The target was acyl carrier protein from Flavobacteriaceae.

Target sequence: MDTLKILDTIKDGLLDSIPNIAKEQIQLEAHLKNDLGIDSLSSMFFLTYLEDHIHGFEVNADTIEARHFNTLQTIYDYVLSELKVNTSVSVH

Starting nanobody, numbered sequentially along the chain: EVQLVESGGGQVETGGSLRLSCQASGSTSDFQAVAWFRQRPGKEREFVATIDGANGDTTYGSSVKGRFTISRDNAKSTVYLQMNSLKPEDTAVYYCYALKGFIRSWGQGTQVTVSS

Here is the predicted structure of the unmutated complex.
């Protein structure tokens, strides 16, 4: 599980999903709504992108909160947390 | 979890019209977005249309713009896709998609077949 590749994939998802943003705007502290202009349509594309491109990740209704989508940092932390849970499948 | 049921698919001649319906079940809250996707034979799933859950703004794929119209009836928790001027290339399985609480849901799909 390459955490830097995951971060890059999340950034690519934002670029693909939100019109008229530049790569330079996508910093860890950037607010998706206030700084990048995400709306419900771009959120749909973004979440679809994440679940299609980050193997083993899907949003979990039992853990998800609105705050997880506040900034690039909080999304990244949530994705890593969910991947850690999803990779706990025992072979023993 | 939102369950989605598509209906309205079928066979129609070139130039004809169909109206697809997508009814959500088990939910009383607004969606963030509802969309239609389709998968043509031998192709990957592609975006068709979407409607914003809050303001009702619509967006269309370039191949359907001007021919298809997405709309909603919030009282029935239903979203529609009116498909006019149908072409053989519109033949596909059409899937409803909804985003609620950051959880995506897919319908089972409904077949649309456009004959020459």
């Amino acid at each position: 599980m390459d955490t830097l590749k995951i971060l890059d994939t999340i950034k690519d998802g934002l670029l693909d999903s939100i019109p008229n943003i530049a790569k330079e705007q996508i910093q860890l502290e950037a607010h998706l709504k206030n700084d990048l202009g995400i709306d419900s349509l771009s959120s749909m594309f973004f979440l679809t992108y994440l679940e299609d491109h980050i193997h083993g990740f899907e949003v979990n209704a039992d853990t998800i909160e609105a705050r997880h989508f506040n900034t690039l940092q909080t999304i990244y932390d949530y994705v890593l947390s969910e991947l850690k849970v999803n990779t706990s499948v025992s072979v023993h | 979890e939102v369950q989605l049921v598509e209906s309205g698919g079928g066979q129609v001649e070139t130039g004809g019209s169909l109206r697809l319906s997508c009814q959500a079940s088990g939910s009383t809250s607004d969606f963030q977005a509802v969309a239609w996707f389709r998968q043509r034979p031998g192709k990957e799933r592609e975006f068709v249309a979407t409607i914003d859950g809050a303001n009702g703004d619509t967006t269309y794929g370039s191949s359907v713009k001007g021919r298809f119209t997405i709309s909603r009836d919030n009282a029935k928790s239903t979203v529609y896709l009116q498909m006019n001027s149908l072409k053989p290339e519109d033949t596909a399985v059409y899937y409803c998609y909804a985003l609620k609480g950051f959880i995506r849901s897919w319908g089972q799909g409904t077949q649309v077949t456009v004959s020459s």

All structures were computed, and each gain, loss or retention of binding was a prediction rather than a measurement.

## Mutant 1: Q32Y and Y97I

Together, the nanobody mutations Q32Y and Y97I weakened the modelled interaction. In CDR1, Q32 had made a backbone hydrogen bond to target S40. In CDR3, Y97 had rested on target M44 and hydrogen-bonded to its backbone and to T48, bonds that an isoleucine side chain cannot form. The mutant could not be placed reliably, and the two effects were inseparable.

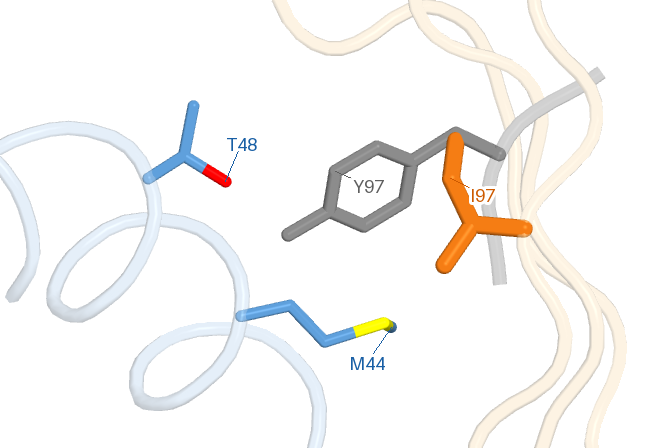
Y97I beside target M44 and T48, with the old side chain gray, the new one orange and target residues blue. Each close-up shows one of several predicted models, with close polar atoms joined by dashes; some don't hold up in repeat predictions, and the text doesn't count them.

## Mutant 2: T50R

With T50R in CDR2, the modelled interaction became weaker. The threonine had lain against target L41 and M44. No dependable binding geometry emerged for arginine, whose length and charge probably suited this nonpolar patch poorly.

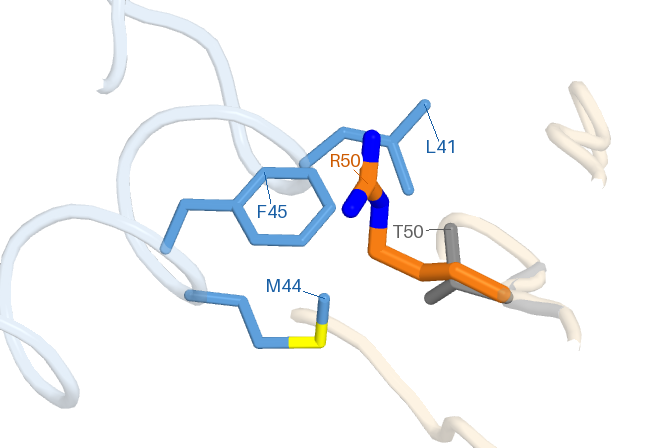
T50R laid onto the earlier design's pose, with target L41, M44 and F45.

## Mutant 3: L99N

L99N in CDR3 gave a weaker modelled interaction. Leucine had contacted the helical target residues S43, M44 and L47. A shorter, polar asparagine would presumably cover this largely hydrophobic surface less well, although its placement was uncertain.

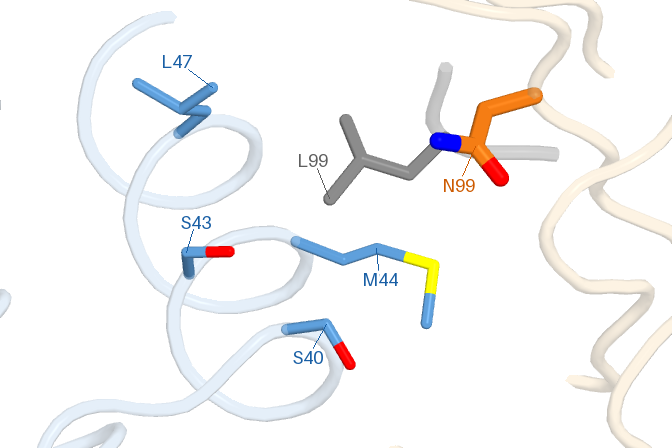
L99N with target S40, S43, M44 and L47.

## Mutant 4: A33L

A33L in CDR1 made the modelled interaction much stronger. Alanine had touched only target M44, whereas leucine reached S40 as well, probably filling space along the helix. The gain came despite three losses: the hydrogen bonds from nanobody D52 to target S40 and from nanobody Y97 to the M44 backbone, and the contact of nanobody L99 with target L47. This mutant became the current lead.

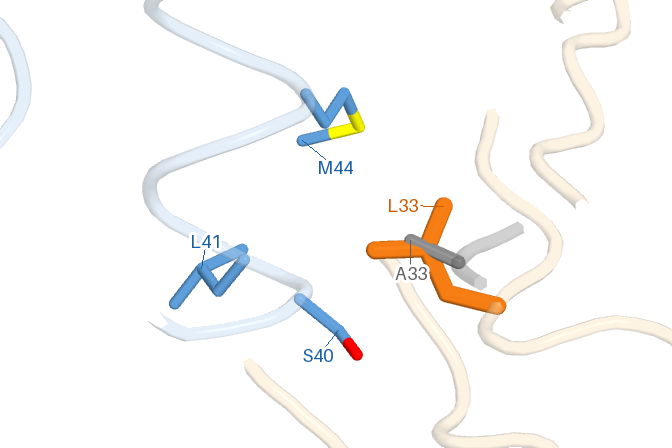
A33L with target S40, L41 and M44.

## Mutant 5: F102Y

The modelled interaction was essentially unchanged by F102Y in CDR3. Phenylalanine had sat against target L47 and F69, and tyrosine added I64 and A66. The hydroxyl thus appeared to be tolerated, but the wider contact brought no clear benefit, and F102 was kept.

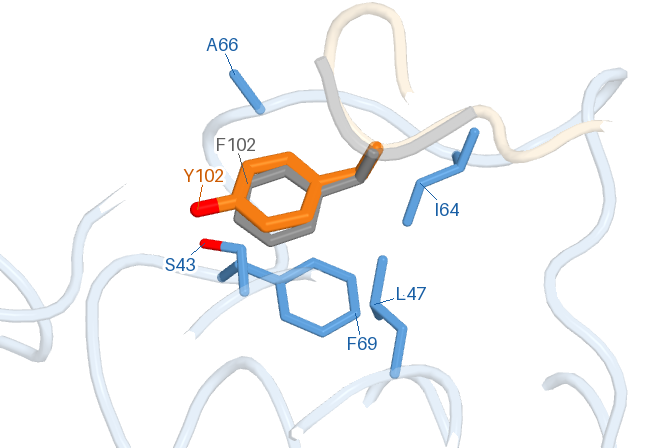
F102Y among target S43, L47, I64, A66 and F69.

## Mutant 6: L99V

L99V weakened the modelled interaction sharply. In the current lead, leucine met target S43 and M44, but the valine mutant had no trustworthy pose. Hydrophobicity alone seemed insufficient, perhaps because valine is shorter and branches close to the backbone.

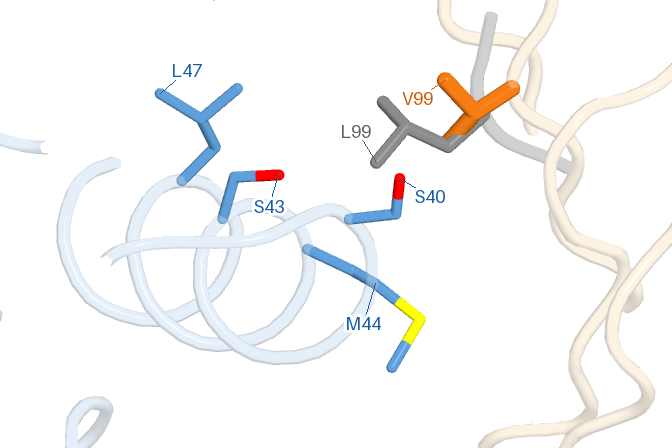
L99V with target S40, S43, M44 and L47.

## Mutant 7: Y97F

After Y97F, the modelled interaction was far weaker and the arrangement of the complex was uncertain. The tyrosine's only contact in the current lead was packing against target M44, which phenylalanine could in principle preserve. The hydroxyl appeared to matter, but the contacts did not show why.

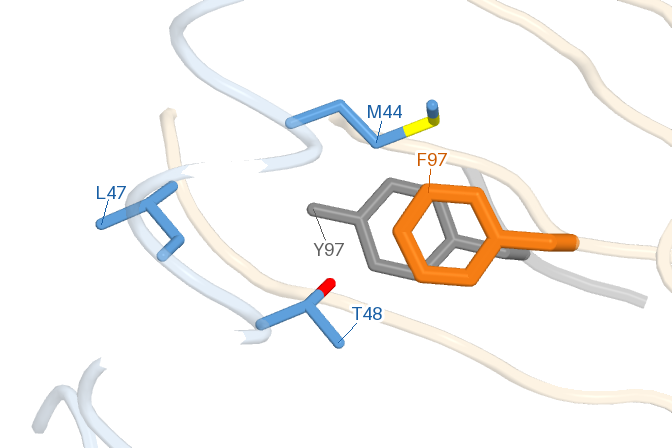
Y97F near target M44, L47 and T48.

## Mutant 8: Q32L

Q32L left the modelled interaction much weaker, with no well-defined binding mode. The glutamine had only grazed target S40, too little contact to explain so large a loss. A polar residue may have suited this edge of the interface or the conformation of CDR1.

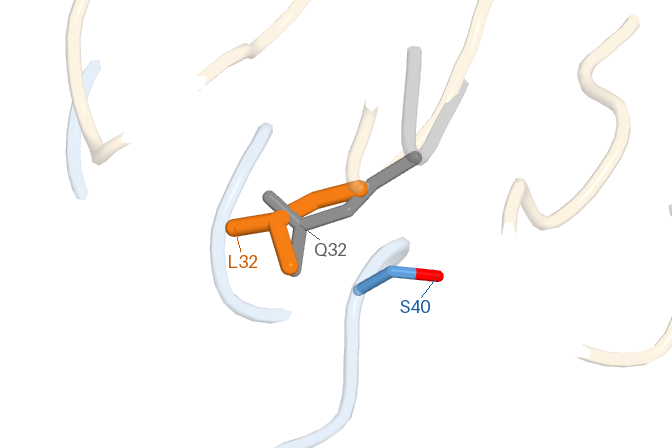
Q32L next to target S40.

## Mutant 9: F102W

F102W strengthened the modelled interaction. Tryptophan retained the phenylalanine's contacts with target L47 and F69 and added S43, F46 and I64, suggesting that its larger ring system filled this mostly hydrophobic site more completely. Nanobody Q32 also formed a hydrogen bond to target S40, and nanobody R104 came against target L47. The mutant, carrying A33L and F102W, became the current lead.

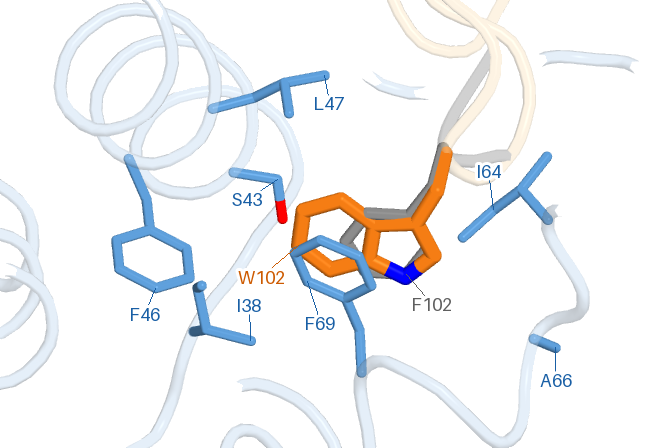
F102W among target I38, S43, F46, L47, I64, A66 and F69.

## Mutant 10: L33V and T50I

Combining L33V with T50I produced a much weaker modelled interaction. Valine kept the leucine's contact with target S40 but lost M44. Isoleucine lay against target L41 and M44, where threonine had merely brushed L41, and nanobody Q32 lost its hydrogen bond to S40. Shortening residue 33 was a plausible cause, but neither mutation was tested alone.

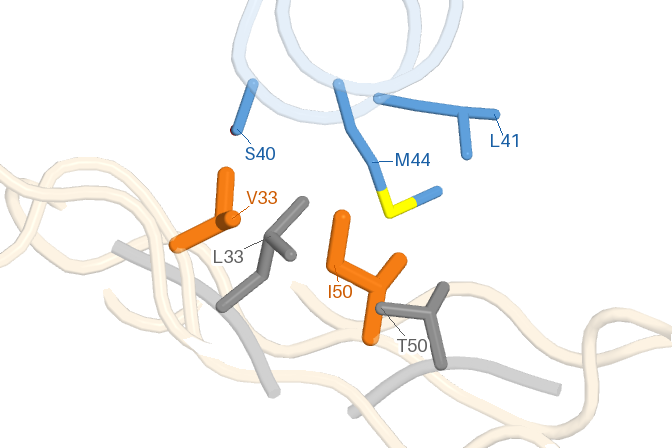
L33V and T50I with target S40, L41 and M44.

## Mutant 11: R104P

With R104P in CDR3, the modelled interaction held about steady. Arginine had contacted target L47 and formed salt bridges with E51 and E58, whereas proline rested on V59 in a target loop. Nanobody I103 gained target A61, while nanobody Q32, L99 and W102 lost their links to S40, M44 and F46, respectively. The salt bridges therefore appeared replaceable. The current lead was retained.

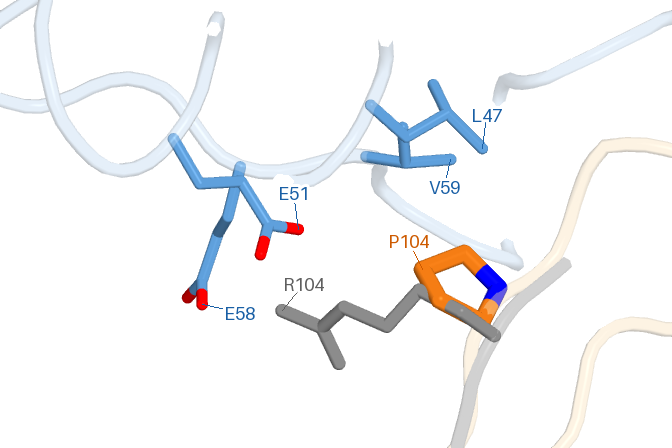
R104P with target L47, E51, E58 and V59.

## Mutant 12: R104F

R104F greatly weakened the modelled interaction. Phenylalanine lay against target L47, E51 and V59 without the salt bridges, and nanobody W102 lost target F46. Both losses had been tolerated with proline, so a bulky nonpolar ring against the charged E51 was a likelier explanation.

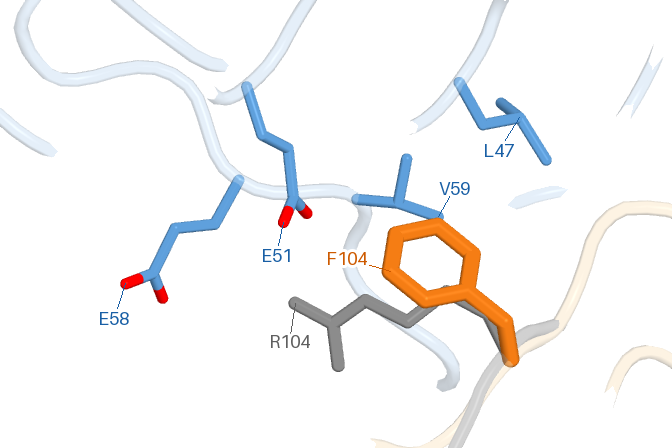
R104F with target L47, E51, E58 and V59.

## Mutant 13: W102M

The modelled interaction became far weaker with W102M. Methionine kept target I64 and F69 but gave up S43, F46 and L47. Nanobody Q32, L99 and I103 also lost their links to target S40, S43 and I64, respectively. A slender, flexible chain apparently could not replace the broad aromatic surface of tryptophan.

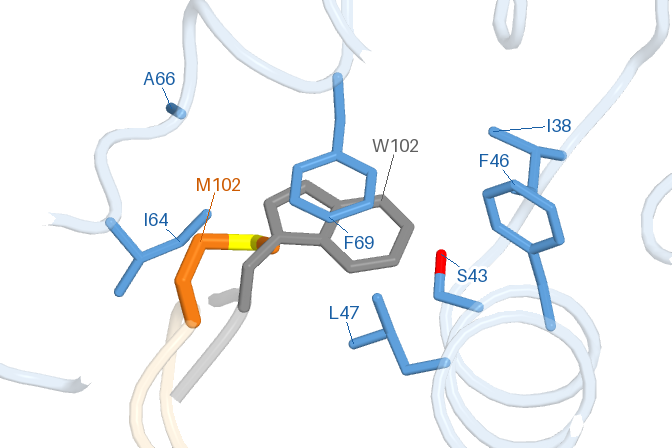
W102M among target I38, S43, F46, L47, I64, A66 and F69.

## Mutant 14: L99H

A much weaker modelled interaction followed L99H. Histidine retained the leucine's contact with target M44 but not S43. Nanobody W102 exchanged target F46 for A66, and nanobody R104 gained a hydrogen bond to T48, while nanobody Q32 and I103 lost S40 and I64, respectively. The polar ring may have fitted the helix poorly and displaced its neighbours.

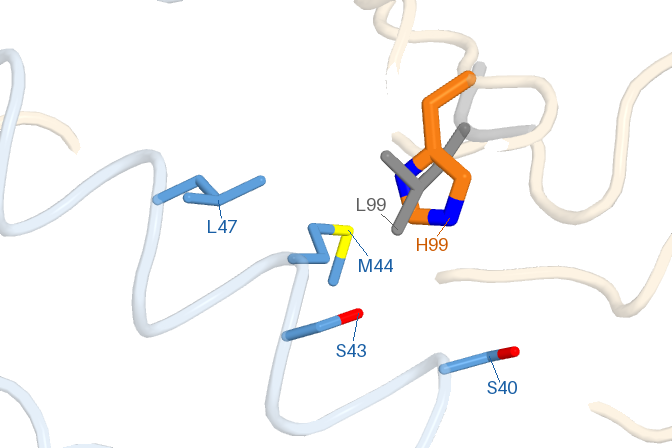
L99H with target S40, S43, M44 and L47.

## Mutant 15: L99Y and I103V

The CDR3 pair L99Y and I103V left the modelled interaction about as strong as before. Tyrosine kept target S43 and M44 and added L47. Valine only skimmed target A61 and I64, whereas isoleucine had packed against I64. Nanobody L33 and A35 gained target L41 and M44, respectively. Tyrosine seemed acceptable at 99, although opposing effects could have cancelled. Neither mutation was carried forward.

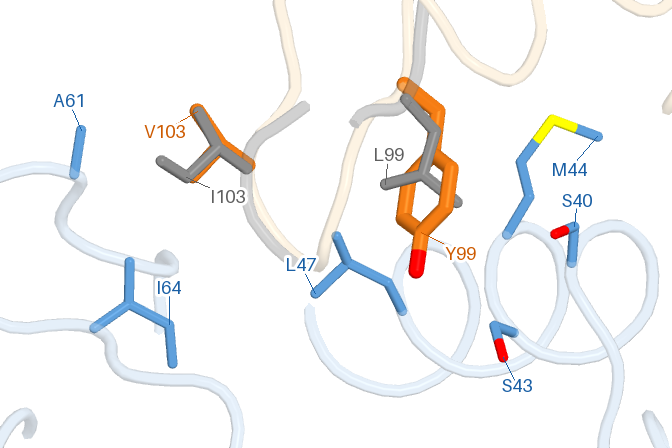
L99Y and I103V with target S40, S43, M44, L47, A61 and I64.

## Mutant 16: I103L and R104P

I103L together with R104P made the modelled interaction stronger. Residue 103 moved from target I64 to A61, and proline again traded the arginine's salt bridges and L47 contact for V59. Nanobody L99 switched from target M44 to L47, while nanobody Q32 and W102 lost S40 and F46, respectively. Because R104P alone had been neutral, the gain probably came from leucine, by itself or with proline, perhaps through a better fit to the target loop. Both were retained.

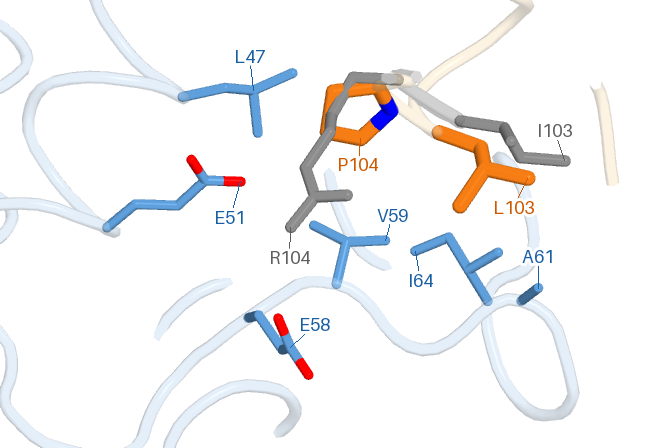
I103L and R104P with target L47, E51, E58, V59, A61 and I64.

## Final design

Mutant 16 was the best overall. It carried A33L, F102W, I103L and R104P, and its modelled interaction was much stronger than that of the starting nanobody, with a confidently predicted interface.

Final sequence: EVQLVESGGGQVETGGSLRLSCQASGSTSDFQLVAWFRQRPGKEREFVATIDGANGDTTYGSSVKGRFTISRDNAKSTVYLQMNSLKPEDTAVYYCYALKGWLPSWGQGTQVTVSS

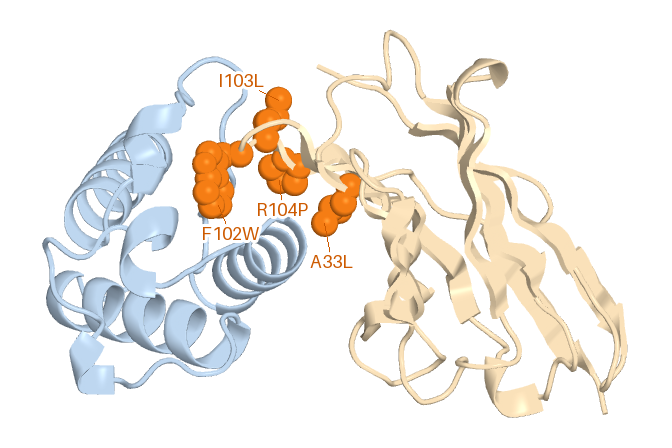
The final complex, with the target pale blue, the nanobody pale orange and side chains differing from the start as orange spheres.

The predictions favored broad, mainly hydrophobic coverage of the target's helical face. Target M44 was central, contacted by nanobody L33, F37, F47 and Y97, with F47 also covering target F45. Polar support came from a salt bridge between nanobody R45 and target D52 and a hydrogen bond between nanobody W106 and target E51.

On the nanobody, the preferred residues were leucine at 33, glutamine at 32 and tyrosine at 97. Position 99 called for leucine, or possibly tyrosine, against target S43 and L47. Position 102 favored a large aromatic residue, preferably tryptophan, spanning target S43, L47, I64 and F69, and the L103–P104 pair suited target A61 and V59. The predictions argued against leucine at 32, arginine at 50, phenylalanine at 97 or 104, asparagine, valine or histidine at 99, and methionine at 102.